# Refining a minibinder against acyl carrier protein

The binder covers a patch of helix and neighbouring loops on acyl carrier protein from Gammaproteobacteria, where hydrophobic side chains lie among acidic ones.

Target sequence: MSDYQSKIREHIASELGIDLSSVSDSDPLFTSGLIDSFALIELLAFLEQELGADIDIADIDIDKIDTIEAIAKLAS

Starting sequence of the helical, 82-residue minibinder: SPAERQAALIKLIIDLIRDSPGQLPALIEAYQDDLEELRRNRDSAVREERSREKAEDLEELRRTGDTEAFVARQRARRARRQ

Computed backbone of the complex, before any changes:
């Protein structure tokens, strides 16, 4: 498990108030309805501001953001 | 369904960011302005209303490309809540 996956998981659980204890890094987040558009925007800001990710906008797509694993890859 | 509506909103946001990357700062700011309220007020009805307002305003932004109007509308909605 990458350091980014752990940080992203912790951020979602604590800052968005979502219980992730039964959610794997490969489970859908947005398409399942677990998180919404406010969570998406907050998460992008977190990735850039706190993780220092330089996210290529051309790489943003629903398939690239819908799991913790995919978000970590996007941030790397 | 609620999940389908959120998926459509997510796609709209992604399309806006990819098609008009210069609008990303205004989009982030508009969402962050509401997030402070939503962190303090966990009422799901309020969160749903804010989501509906954003969808309405983002659809208009996509239609017109008018970022200044989008920002002004966000400020007007916030002012009505104070």
């Amino acid at each position: 498990m990458s350091d980014y996956q752990s940080k992203i998981r912790e951020h979602i659980a604590s800052e968005l108030g979502i219980d992730l204890s039964s959610v794997s890094d490969s489970d859908p987040l947005f398409t399942s309805g677990l998180i919404d558009s406010f969570a998406l925007i907050e998460l992008l800001a977190f990735l850039e501001q706190e993780l220092g990710a330089d996210i290529d906008i051309a790489d943003i797509d629903i398939d690239k953001i819908d799991t913790i694993e995919a978000i970590a890859k996007l941030a790397s | 369904s609620p999940a389908e509506r959120q998926a459509a909103l997510i796609k709209l946001i992604i399309d806006l960011i990819r098609d008009s990357p210069g609008q990303l700062p205004a989009l982030i700011e508009a969402y962050q302005d509401d997030l402070e309220e939503l962190r303090r007020n966990r009422d799901s009805a309020v969160r749903e209303e804010r989501s509906r307002e954003k969808a309405e305003d983002l659809e208009e932004l996509r239609r017109t490309g008018d970022t200044e109007a989008f920002v002004a509308r966000q400020r007007a909605r916030r002012a009505r809540r104070q």

Each round makes one substitution in the parent sequence, the best binder so far, and only improvements are carried forward. All structures and binding effects here are computed rather than measured, so they may be mistaken.

## Round 1: I10P

With I10P, the binder is predicted to bind far worse. In its first helix, I10 nestles against the target's F30, S37, L40 and I62, whereas the variant has no reliable placement. Proline probably both removes hydrophobic bulk and disrupts the helix.

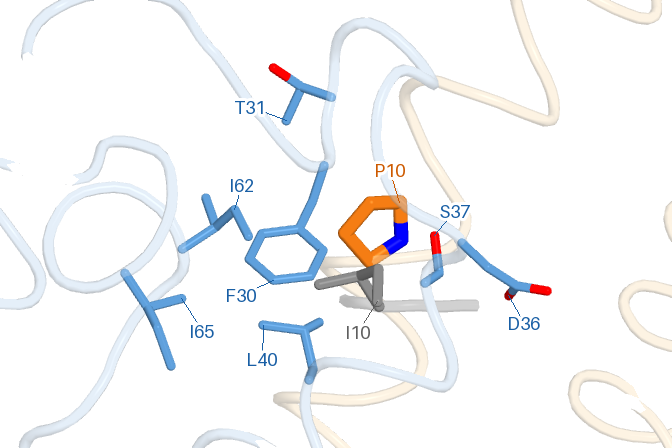
I10P near target F30, S37, L40 and I62, with the old side chain gray, the new one orange and target residues blue. The close-ups each come from a single predicted structure, whose polar contacts are dashed; only those that persist from model to model count as bonds in the text.

## Round 2: R18L

R18L weakens the modelled interaction. R18, also in the binder's first helix, forms a salt bridge with target D61 that leucine cannot make. Losing it is a plausible cause, although the variant's position on the target is uncertain.

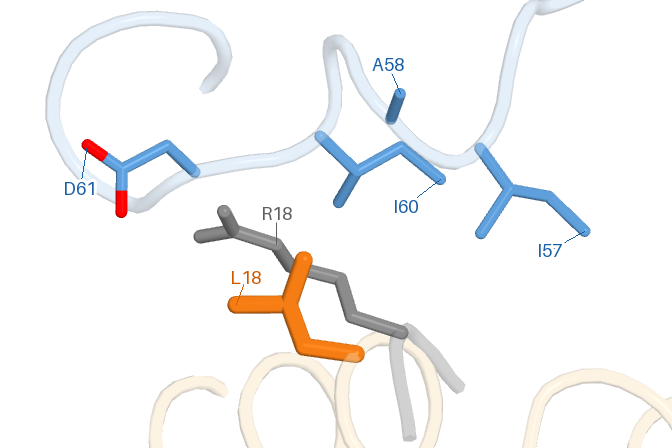
R18L overlaid on the parent's pose, near target I57, A58, I60 and D61.

## Round 3: I10T

By the model, I10T makes binding less likely. Threonine keeps the contact with target F30 but loses S37, L40 and I62, while binder K54 picks up target F38. A smaller, polar side chain seems a poor match for this mostly oily site.

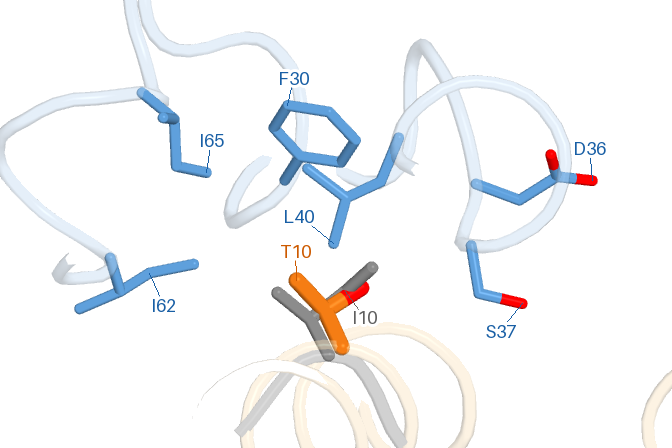
I10T among target F30, S37, L40 and I62.

## Round 4: R39E

The R39E variant is predicted to bind worse. From the binder's second helix, R39 pairs with target E42. Glutamate would put like charges together, which may explain why no dependable arrangement of the complex emerges.

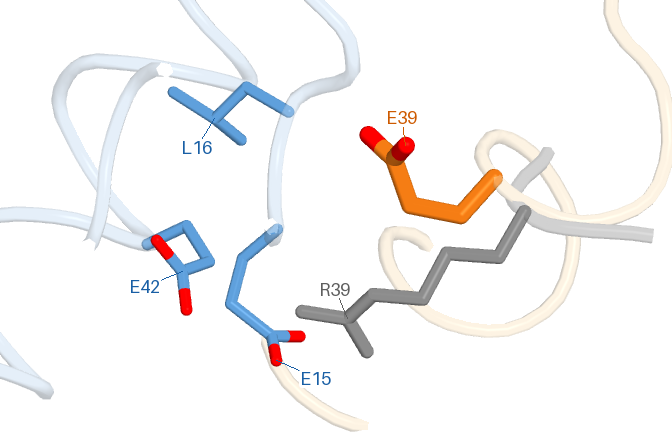
R39E superimposed on the parent's pose, beside target E15, L16 and E42.

## Round 5: Q6N

With Q6N, the modelled interaction gets stronger. Glutamine in the binder's first helix rests against target D36. Asparagine keeps that contact and adds hydrogen bonds to the target backbone at F30 and I35, suggesting that the shorter side chain positions its amide better. Q6N enters the parent sequence.

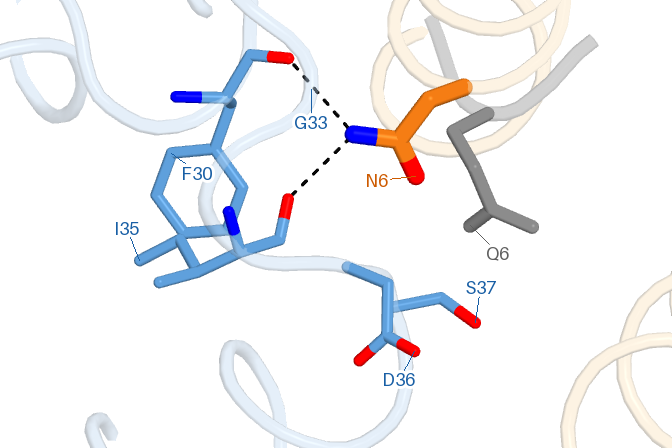
Q6N with target F30, G33, I35, D36 and S37.

## Round 6: I10T

On the new parent sequence, I10T is again predicted to bind worse. Threonine holds target F30 and I62 but loses S37 and L40, and binder Y31 loses its hydrogen bond to target S37. New contacts from binder N6 and I14 apparently fail to compensate.

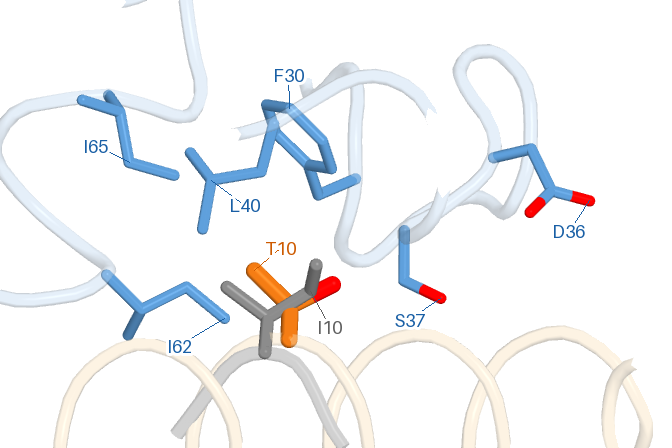
I10T beside target F30, S37, L40 and I62.

## Round 7: P21I

P21I leaves the modelled interaction much weaker. Near the start of the binder's second helix, proline only grazes target I57, while isoleucine sits firmly against it. The contacts do not explain the loss; perhaps proline's rigidity helps set the angle between the helices.

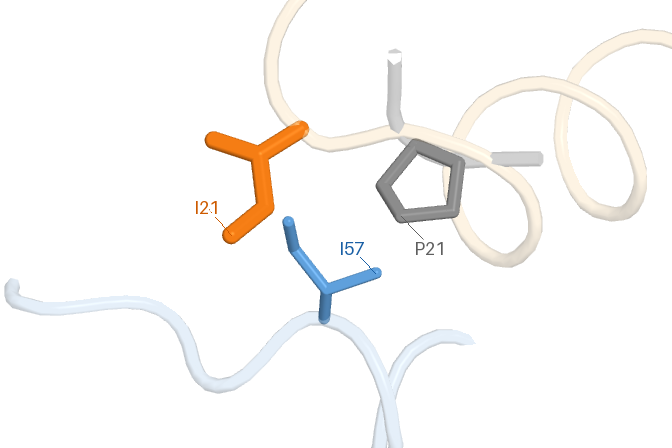
P21I next to target I57.

## Round 8: D34E

D34E makes the design far less likely to bind, by the model. D34, in the binder's second helix, lies against target F38, and the variant cannot be placed with confidence. Since the charge is unchanged, glutamate's extra length may be the problem.

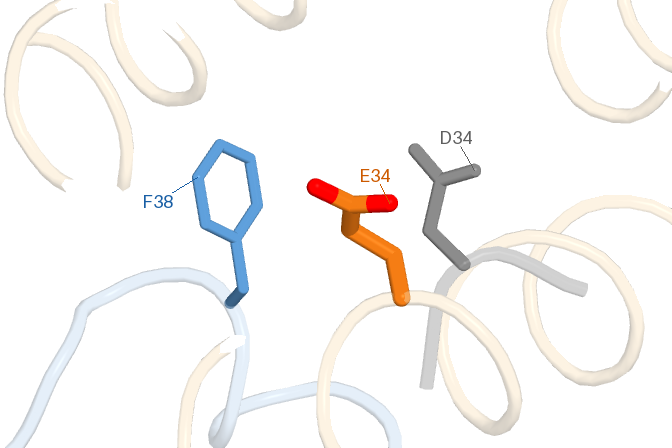
D34E laid onto the parent's pose, beside target F38.

## Round 9: R47K

The binder carrying R47K is predicted to bind much worse. From its third helix, R47 forms a salt bridge with target D36 and touches target F38. Lysine makes no lasting contact, and the hydrogen bond from binder Y31 to target S37 also disappears. Positive charge alone appears insufficient here.

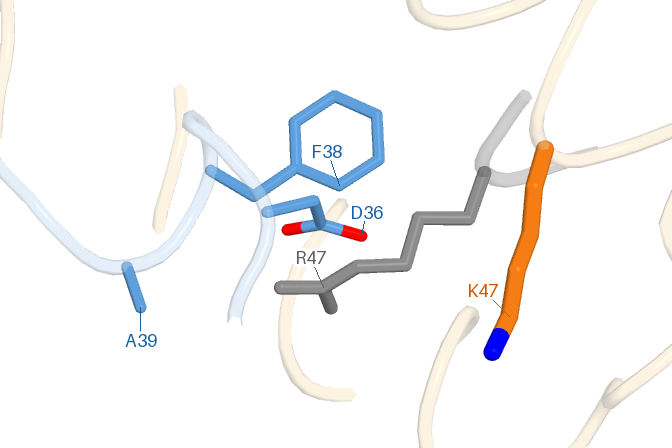
R47K with target D36, F38 and A39.

## Round 10: I14L

I14L is predicted to improve binding. At this position in the binder's first helix, both side chains meet target I60, D61 and I62, but leucine also reaches I65. Branching farther from the backbone may suit this surface, and leucine generally favors helices. The parent sequence now carries Q6N/I14L.

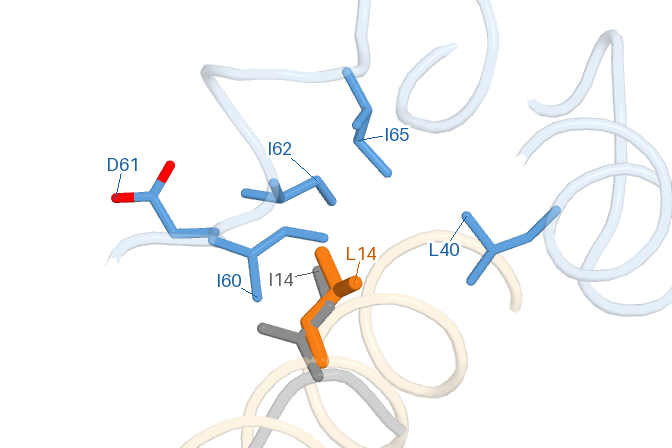
I14L among target L40, I60, D61, I62 and I65.

## Round 11: Q32R

After Q32R, the modelled interaction gets weaker. Neither glutamine nor arginine at this position in the binder's second helix touches the target consistently, so the contacts offer no explanation.

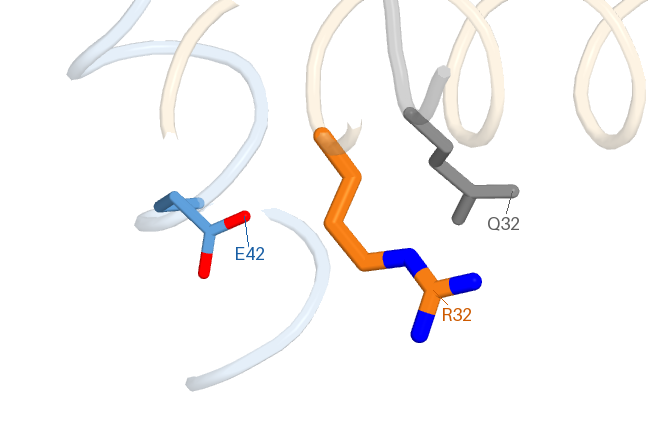
Q32R shown with target E42.

## Round 12: I10T

Added to Q6N/I14L, I10T is predicted to bind far worse. Threonine again keeps target F30 and I62 while giving up S37 and L40, and binder Y31 loses its hold on target S37. Despite gains by neighbouring binder residues, the results across backgrounds suggest that this site needs isoleucine's nonpolar bulk.

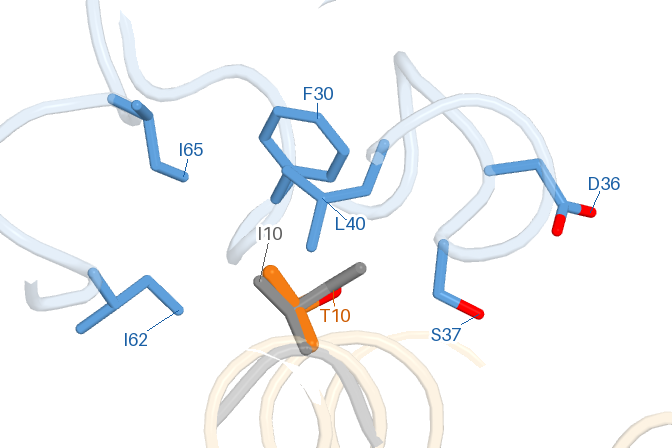
I10T with target F30, S37, L40, I62 and I65.

## Round 13: N6M

By the model, N6M makes binding much less likely. Methionine lacks the amide with which binder N6 hydrogen bonds to the target backbone at F30 and I35, and the variant finds no convincing pose. Together with the glutamine comparison, this suggests that both polarity and length matter.

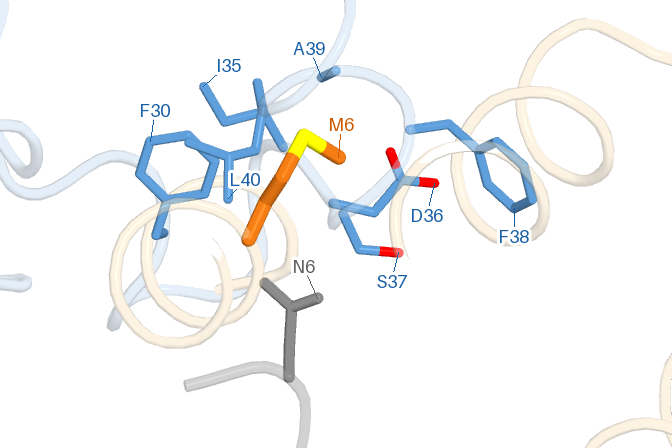
N6M overlaid on the parent's pose, near target F30, I35, D36 and S37.

## Round 14: R47I

R47I greatly weakens the modelled interaction. Isoleucine touches target D36 but loses the salt bridge and the contact with target F38, while binder L14 trades target I62 and I65 for L40. As lysine also fares badly, arginine's reach and broad charged tip probably matter together.

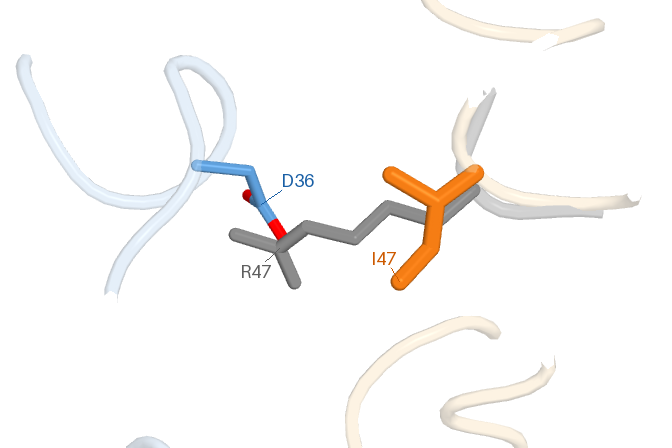
R47I beside target D36, with the old binder laid onto the new pose.

## Round 15: I17F

With I17F, the design is more likely to bind, by the model. Isoleucine in the binder's first helix contacts target I57; phenylalanine spans both I57 and L44. Binder L24 also gains target I57, although binder L14 loses target I65 and binder R18 loses target A58. The larger ring plausibly covers this hydrophobic patch more fully. I17F joins the parent sequence.

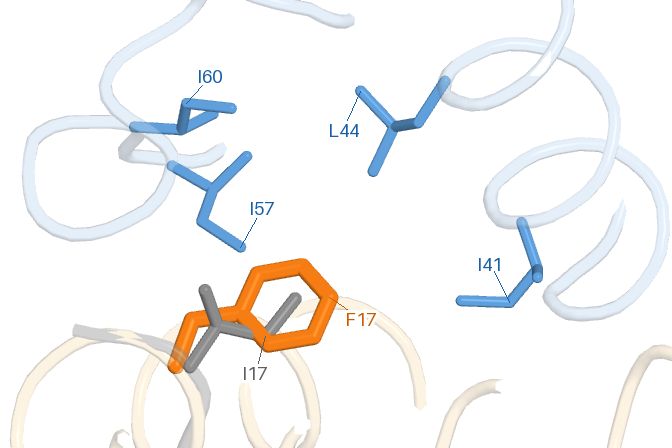
I17F among target I41, L44, I57 and I60.

## Round 16: I13V

I13V leaves predicted binding about the same. Either side chain reaches target L40 from the binder's first helix, and binder K54 gains a contact with target F38. Isoleucine's extra carbon seems dispensable, but with no clear gain the parent sequence keeps I13.

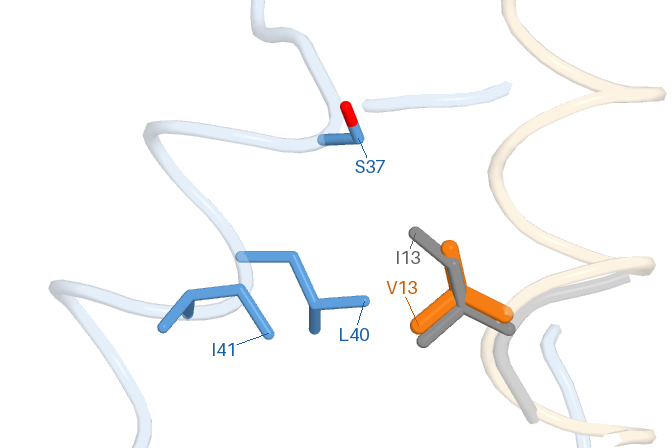
I13V near target S37, L40 and I41.

## Round 17: Y31M

The Y31M variant is predicted to bind far worse. Y31, in the binder's second helix, hydrogen bonds to target S37 and lies against S37, F38 and I41. Methionine yields no trustworthy pose. It removes both ring and hydroxyl, so either loss could be responsible.

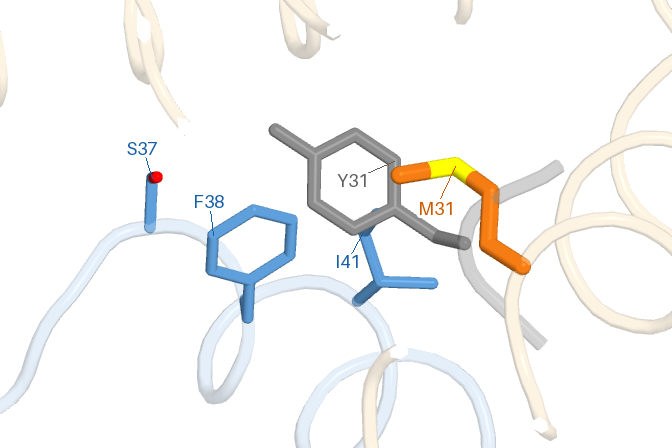
Y31M superimposed on the parent's pose, with target S37, F38 and I41.

## Round 18: L35Y

With L35Y, the modelled interaction gets much weaker. Leucine in the binder's second helix contacts target F38 and E42. Tyrosine keeps E42, touches target L16 and hydrogen bonds to the backbone of target E15, but leaves F38. Among other shifts, binder F17 loses target L44 and binder L24 loses target I57. The bulkier residue may displace packing worth more than it adds.

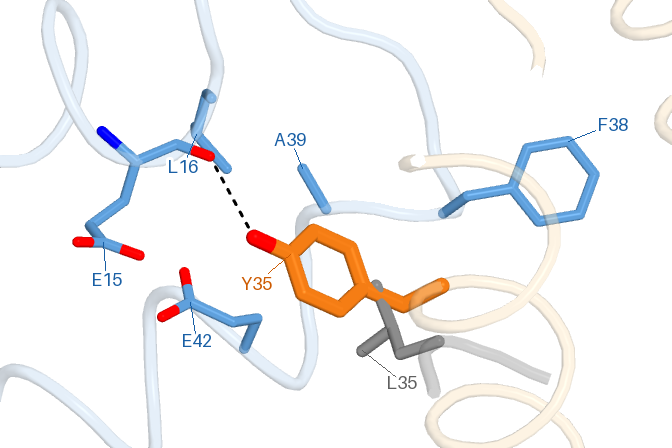
L35Y among target E15, L16, F38 and E42.

## The resulting design

The best design carries Q6N/I14L/I17F and is predicted to bind far better than the start, with a confidently modelled interface.

Final sequence: SPAERNAALIKLILDLFRDSPGQLPALIEAYQDDLEELRRNRDSAVREERSREKAEDLEELRRTGDTEAFVARQRARRARRQ

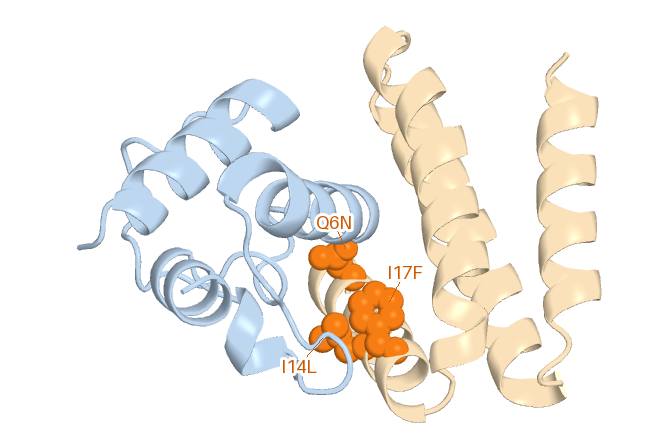
The whole final complex, with the target pale blue, the binder pale orange and the Q6N/I14L/I17F side chains as orange spheres.

## What this target wants from a binder

The predictions favor a hydrophobic face on the binder's first helix: isoleucine at 10 against target F30, L40 and I62, leucine at 14 along target I60 to I62, and phenylalanine at 17 across target L44 and I57. Position 13 accepts isoleucine or valine, while position 6 does best with asparagine's short amide reaching the target backbone.

On the binder's second helix, they favor Y31, D34 and L35 around target F38, with the tyrosine also bonding to target S37. Arginine is preferred at binder positions 39, facing target E15 and E42, and 47, facing target D36. It also beats leucine at 18, although that starting salt bridge is absent from the final model.

The predictions argue against proline or threonine at binder position 10, methionine at 6 or 31, tyrosine at 35 and reversed charge at 39. They also disfavor P21I and Q32R, for reasons the contacts leave open. Even conservative substitutions such as D34E and R47K can be costly, and an added contact does not by itself mean better predicted binding.